User: The target is PTS sugar transporter subunit IIB, from Bacillales.

Target sequence: MKTILVVCSSGLGTSLMIRLHLTSILQEIGLKAHVEQSDSSSIDLYNADLIIGARQIVAALDIAPDIERIALDSLTDKEHLRERLLASSWFQQGMGNGVDNP

Starting nanobody, numbered sequentially along the chain: QVQLVESGGGVVQPGRSLRLSCAASGSISRVLMMGWYRQAPGKQRELVASILGSSGITNYADSVKGRFTISRDNSKNTMYLQMNSLKPEDTAVYYCYALVLEKLSAGGEKMYAYWGQGTQVTVSS

This is the structural model for those sequences.
């Protein structure tokens, strides 16, 4: 099961909003993933397959270059998060495993 | 429901070009993404290109970057794949697809993938 890490410099309502929207989007897709939260200093504690957060935070992370990052320009816009996730290599490479035919 | 029909495949020599078309019909108001996959004999189906429905952001497989271009004509509900500098490795059945967000009768929304029938592209000298 894939691990998605939400990285936020403040751990309050913003990270909760991202995680709630992300959980809803994963349900829309029909994919299961572990969604975890971390500040930028604790990222090494996770074995993340995908990292999501505000553009400025994500761009500054010192992490392995093969771990994909999704930079958000709005932390509260669910449509923005959905578009960024669908455009990701993580989703594109997994296409067909979790998205149902009608 | 959404129906997708591909056209434009054929047999061509290496270095030549083809343009694939994918016409969408039906309930297309919430098409989130469209794109192309291909499957060569004995291989798994692989992503070729995709285009987001609202933003138009495109993605390409590394093997086709710089040679293939995906585009969409919203006035005709048609997506295109321009394939230049074709190589024998591009030989495959090409499938268009669409991701559509649909409302469920019980509430909530679910994303469905719709697939076309496929069109054969053969690159042979």
């Amino acid at each position: 099961m894939k691990t998605i890490l939400v990285v936020c410099s403040s751990g309050l309502g913003t990270s909760l909003m991202i995680r709630l929207h992300l959980t809803s989007i994963l349900q829309e897709i029909g994919l299961k993933a572990h969604v975890e939260q971390s500040d930028s200093s604790s990222i090494d504690l996770y074995n993340a397959d995908l990292i999501i957060g505000a553009r400025q935070i994500v761009a500054a992370l010192d992490i392995a270059p093969d771990i994909e990052r999704i930079a958000l320009d709005s932390l509260t816009d669910k449509e923005h998060l959905r578009e960024r996730l669908l455009a990701s290599s993580w989703f594109q490479q997994g296409m067909g495993n979790g998205v149902d035919n009608p | 429901q959404v129906q997708l029909v591909e056209s434009g495949g054929g047999v061509v020599q290496p270095g030549r070009s083809l343009r694939l078309s994918c016409a969408a019909s039906g309930s297309i108001s919430r098409v989130l993404m469209m794109g192309w996959y291909r499957q060569a004999p004995g291989k798994q189906r692989e992503l070729v290109a995709s285009i987001l429905g609202s933003s138009g952001i495109t993605n390409y497989a590394d093997s086709v970057k710089g040679r293939f271009t995906i585009s969409r004509d919203n006035s005709k509900n048609t997506m295109y794949l321009q394939m230049n500098s074709l190589k024998p490795e591009d030989t495959a059945v090409y499938y268009c697809y669409a991701l559509v967000l649909e409302k469920l009768s019980a509430g909530g929304e679910k994303m469905y993938a719709y697939w076309g029938q496929g069109t054969q592209v053969t690159v042979s000298s």

Model: All structures and binding effects here are computed predictions, not measurements.

User: Where does M33S+Y97W stand relative to the starting design?

Model: Far behind in predicted binding. Originally, M33 in CDR1 rests against target F91 and Q92, and Y97 in CDR3 against target M95. The variant has no reliable pose; serine may be too small or tryptophan too bulky.

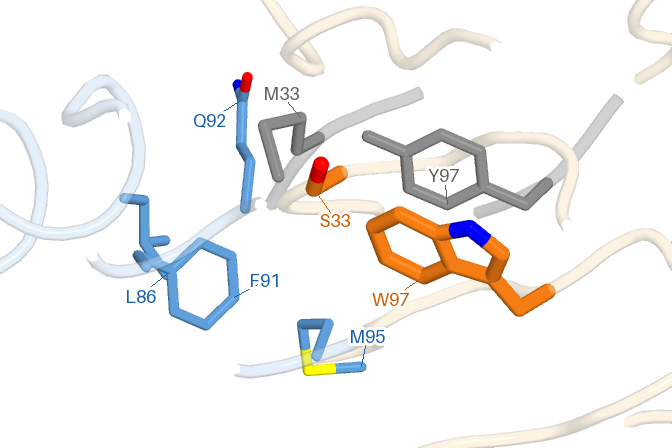
Y97W and M33S near target F91, Q92 and M95, with old side chains gray, new ones orange and target residues blue. Throughout, dashed lines are the polar contacts of just the one model drawn; a bond that most other predictions lack is treated as absent in the text.

User: Is the effect of S55N+L99N on affinity positive, negative or null?

Model: Strongly negative, as modelled, with no convincing placement. S55 in CDR2 only grazes target E83, while L99 in CDR3 meets target F91 and M95. Polar asparagine probably suits those hydrophobic neighbors poorly.

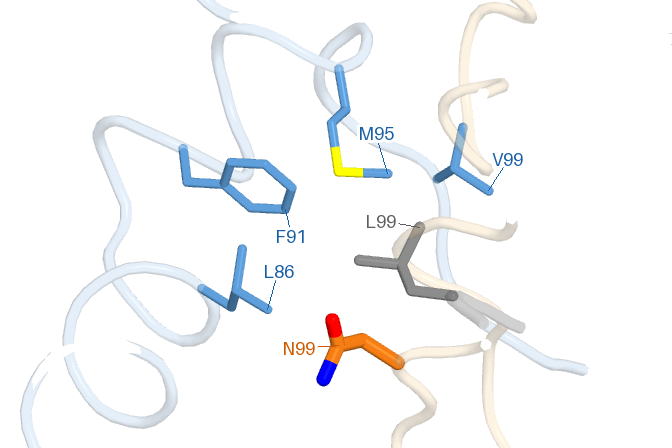
L99N near target L86, F91, M95 and V99.

User: Would S54N+K110N be preferred for engaging the target?

Model: No, the starting design is predicted to bind far better. Its S54 in CDR2 hydrogen-bonds to target E83, and its K110 in CDR3 forms a salt bridge with target D100. Neutral asparagine cannot form that bridge, which may contribute to the variant's uncertain pose.

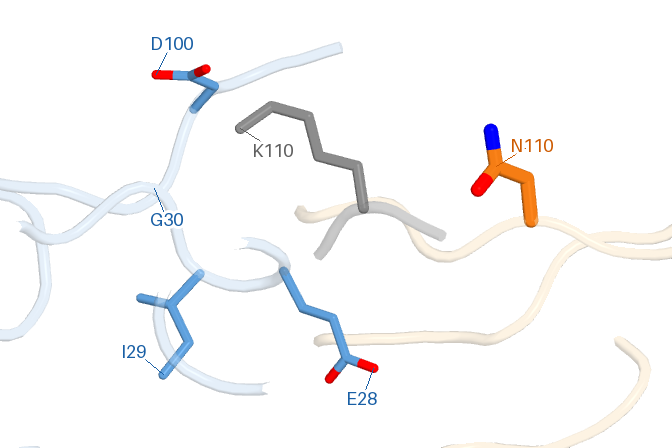
K110N, overlaid on the earlier pose, near target I29 and D100.

User: Should I worry that R30Y+S50P might wreck binding?

Model: Yes, binding is predicted to worsen sharply, with no settled pose. R30 in CDR1 pairs with target E79, despite the like charge of target R82 nearby, and S50 in CDR2 hydrogen-bonds to target Q92. Tyrosine lacks the charge and proline the hydroxyl, so either could be responsible.

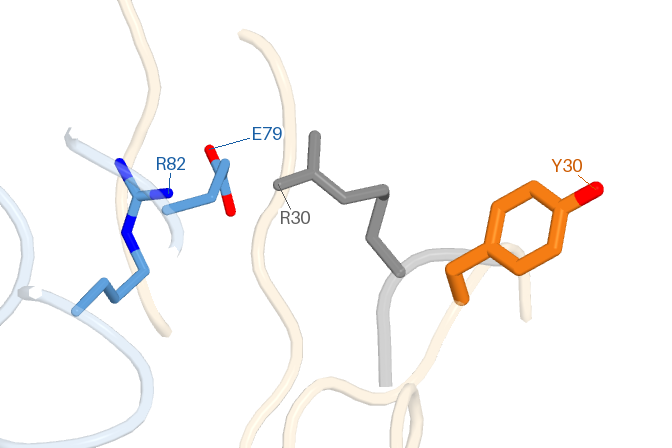
R30Y near target E79 and R82.

User: Does R30N+A113T bind more tightly or more loosely?

Model: More loosely, by prediction, and its placement is uncertain. Asparagine gives up the charge that pairs R30 with target E79. A113 in CDR3 touches target V99 and shares a backbone hydrogen bond with target D100, an arrangement branched threonine might disturb.

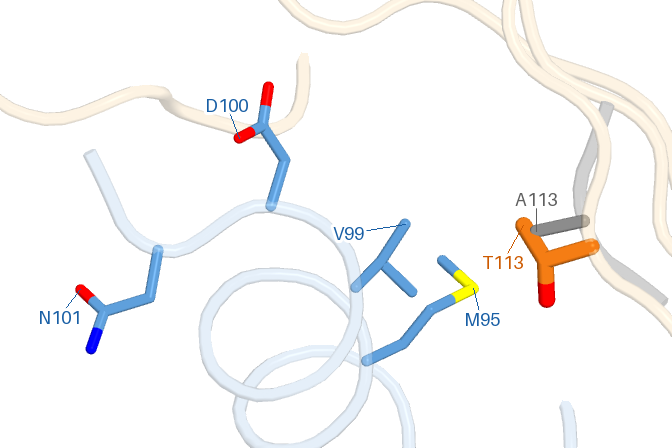
A113T near target V99 and D100.

User: Where does S54H+A113M stand?

Model: Ahead in predicted binding, so it becomes the best design so far. H54 replaces serine's side-chain hydrogen bond to target E83 with a backbone one, and leans against target E79 and E83. M113 keeps the bond to target D100 and packs against target M95 instead of V99, while binder L99 trades target M95 for L86. Methionine's long, flexible side chain plausibly fills this hydrophobic patch, though either substitution could explain the gain.

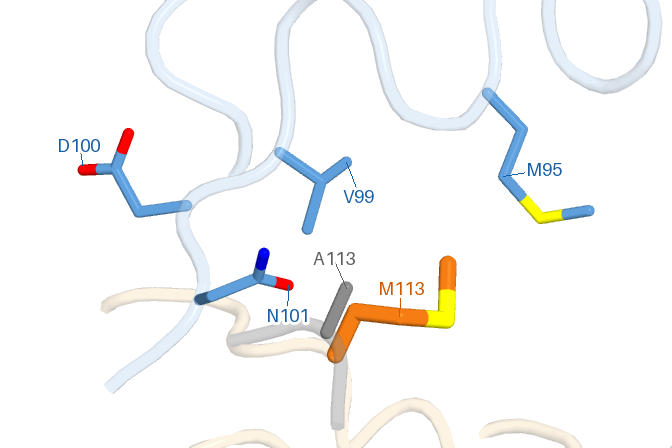
A113M near target M95, V99 and D100.

User: With those carried forward, what effect does S55G+L99S have on affinity?

Model: A large negative one, as computed, leaving no dependable pose. In the best design so far, S55 hydrogen-bonds to target E83, and L99 nestles among target L86, F91 and V99. The substitutions remove both the bonding hydroxyl and the hydrophobic bulk.

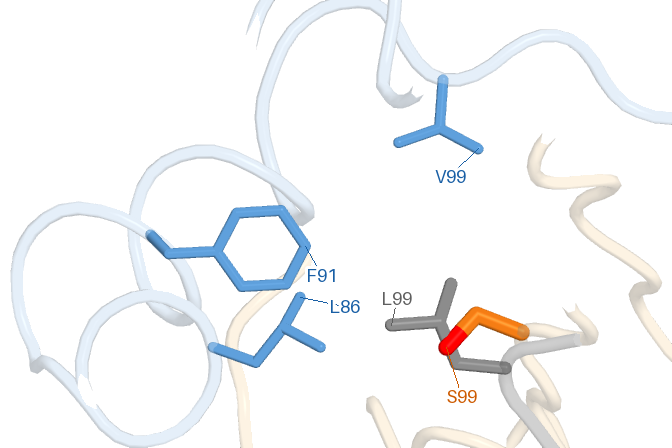
L99S near target L86, F91 and V99.

User: Would L32K+S55R be preferred over the best design so far?

Model: No, its predicted binding is much poorer and its pose unresolved. L32 in CDR1 lies against target R82 and L86, where lysine would bring a like charge to one and polarity to the other. Arginine might attract target E83 but be too large for S55's place.

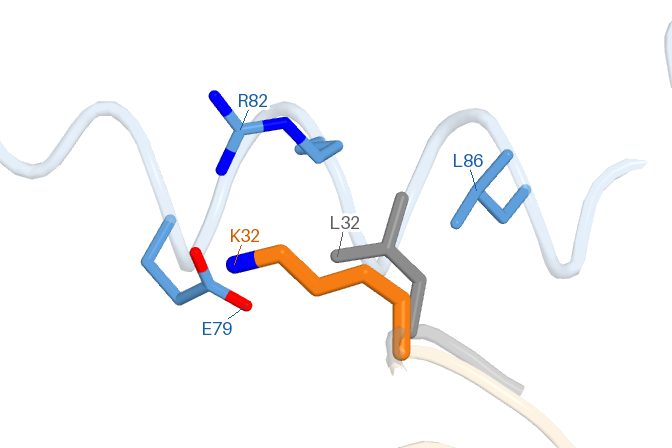
L32K, overlaid on the earlier pose, near target R82 and L86.

User: Could L99I+E109V damage binding?

Model: Yes, severely, according to the prediction, which yields no trustworthy pose. Valine removes the charge of CDR3's E109 beside the acidic target E28, and isoleucine keeps position 99 hydrophobic, so the contacts offer no clear explanation. Leucine's exact shape may matter against target L86, F91 and V99.

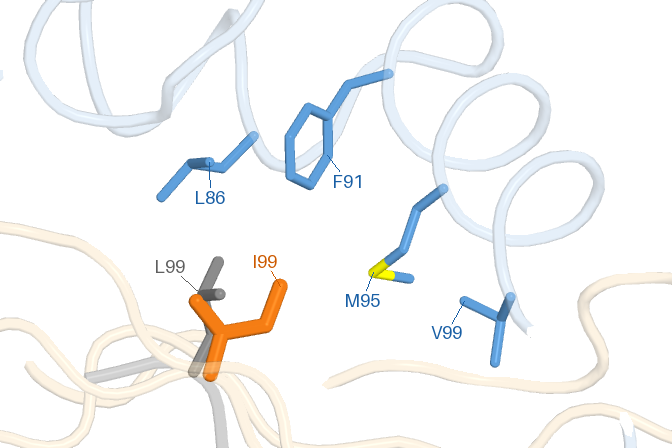
L99I near target L86, F91 and V99.

User: Is binding tighter or looser with G53T+E109L?

Model: Tighter, as modelled, making this the best design so far. L109 packs against target E28, where glutamate had set like charges together, so relief of repulsion is a plausible contributor. G53 in CDR2 only brushes target E83, and T53 makes no lasting contact, though it could act indirectly. Binder M33 gains target F91 and M95, L52 moves from target E83 to L86, and H54 largely loses contact.

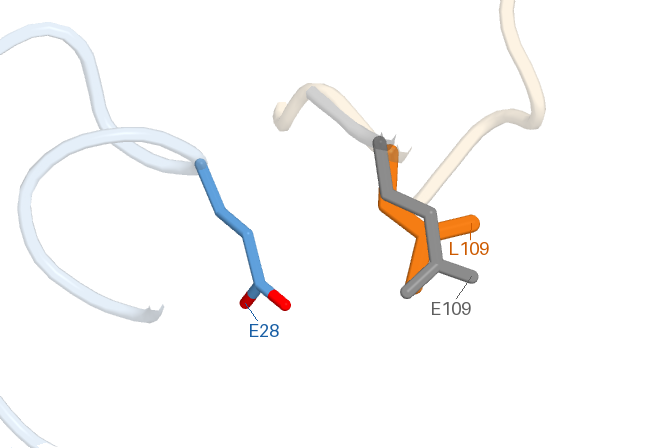
E109L beside target E28.

User: Building on that, where does H54S+L101G stand?

Model: Far behind in predicted binding. S54 regains the hydrogen bond to target E83, which H54 scarcely reaches, but glycine loses the packing of CDR3's L101 against target E28. Binder L32, L99 and K110 also lose contacts. Glycine may loosen the loop, although its effect is not isolated.

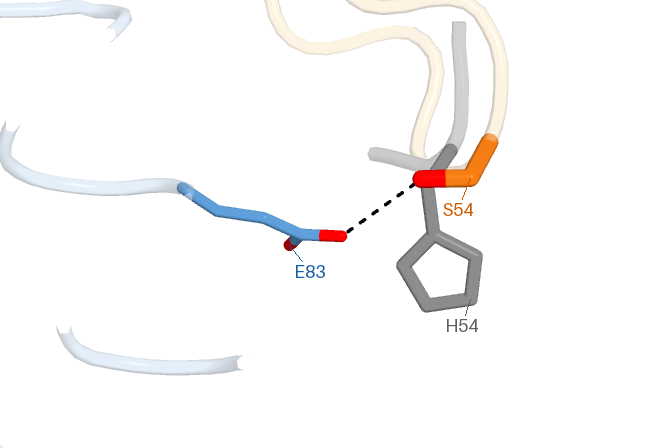
H54S beside target E83.

User: Is the effect of L32F+K110N positive, negative or null?

Model: Heavily negative in the prediction, with no credible pose. K110 now hydrogen-bonds to the backbone of target I29 as well as bridging to target D100, and asparagine lacks its reach and charge. Phenylalanine may also crowd L32's spot against target L86.

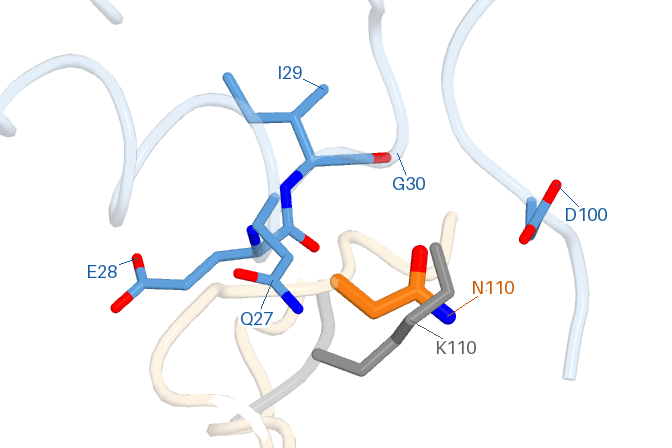
L32F's companion substitution K110N, overlaid on the earlier pose, near target I29 and D100.

User: Would S55P+Y112K be preferred?

Model: No, the best design so far is expected to bind far better, and the variant cannot be placed reliably. Proline removes S55's hydrogen bond to target E83. Lysine replaces the broad ring of CDR3's Y112, which lies along target D100, N101 and P102.

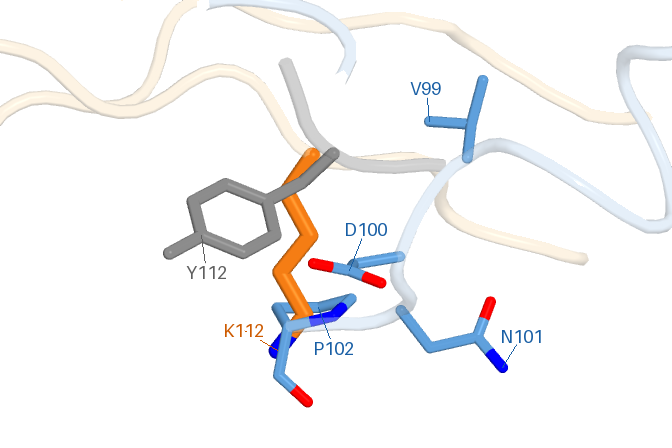
Y112K, overlaid on the earlier pose, near target D100, N101 and P102.

User: Should I be worried about H54N+Y112V?

Model: Yes, binding is predicted to weaken. N54, like histidine, hardly meets target E83, but V112 loses tyrosine's contacts with target D100, N101 and P102. Binder K110 also loses some of its hold on target I29 and D100. Valine is probably too short to cover this stretch.

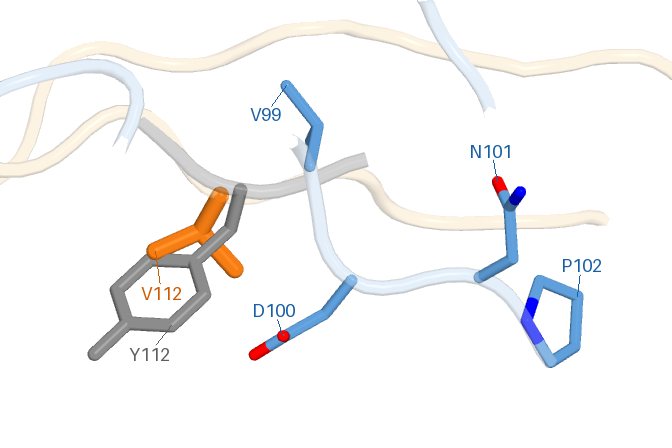
Y112V near target D100, N101 and P102.

User: Does Y97R+L109M bind more tightly or more loosely?

Model: Neither; it is predicted to bind about as well, and is not carried forward. M109 meets target E28 much as leucine does. R97 loses tyrosine's contact with target M95, as do binder M33 and M113. Those contacts may be dispensable, or the substitutions may offset each other.

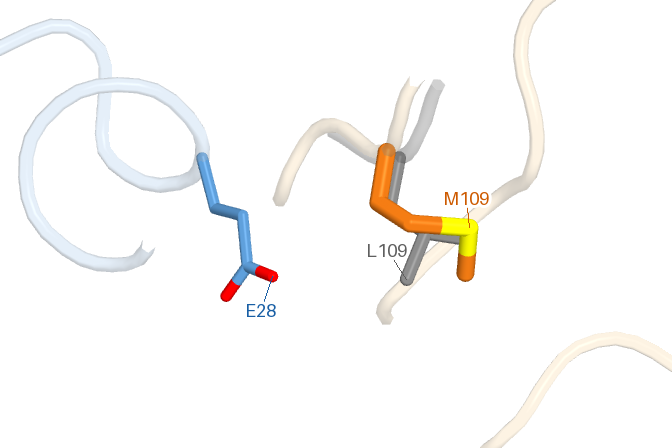
L109M beside target E28.

User: Where does L32I+K110A stand?

Model: Far behind in computed binding, without a well-defined pose. Alanine cannot reproduce K110's bonds to target I29 and D100, and isoleucine may fit target L86 differently from L32. Every variant replacing either residue fares badly, but always with a second substitution present.

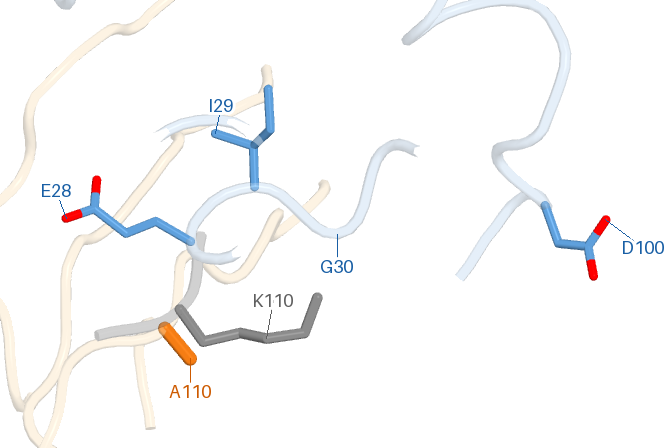
K110A near target I29 and D100.

User: Which design is best overall, and what does this target want?

Model: The best carries G53T+S54H+E109L+A113M. It is predicted to bind far better than the start, with a confidently modelled interface.

Final sequence: QVQLVESGGGVVQPGRSLRLSCAASGSISRVLMMGWYRQAPGKQRELVASILTHSGITNYADSVKGRFTISRDNSKNTMYLQMNSLKPEDTAVYYCYALVLEKLSAGGLKMYMYWGQGTQVTVSS

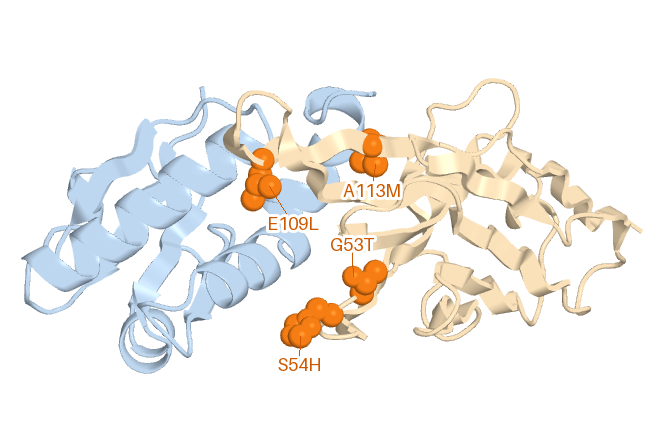
The final complex, with the target pale blue, the binder pale orange and side chains that differ from the start as orange spheres.

The predictions favor a hydrophobic center, with binder L32, M33, L52, L99 and M113 covering target L86, F91, M95 and V99. Near target E28, they favor leucine at binder 101 and a nonpolar leucine or methionine at 109. Along target D100 to P102, they favor a broad ring at binder 112.

Around that center, the favored polar partners are binder K110 for target D100 and the I29 backbone, R30 for target E79, and the small hydroxyls of S50 and S55 for target Q92 and E83.

They disfavor an acid beside target E28, losing the positive charge at binder 30 or 110, shrinking 101 or 112, and replacing the leucines at 32 or 99, even with isoleucine. Because all substitutions come in pairs, each single-position preference remains an inference.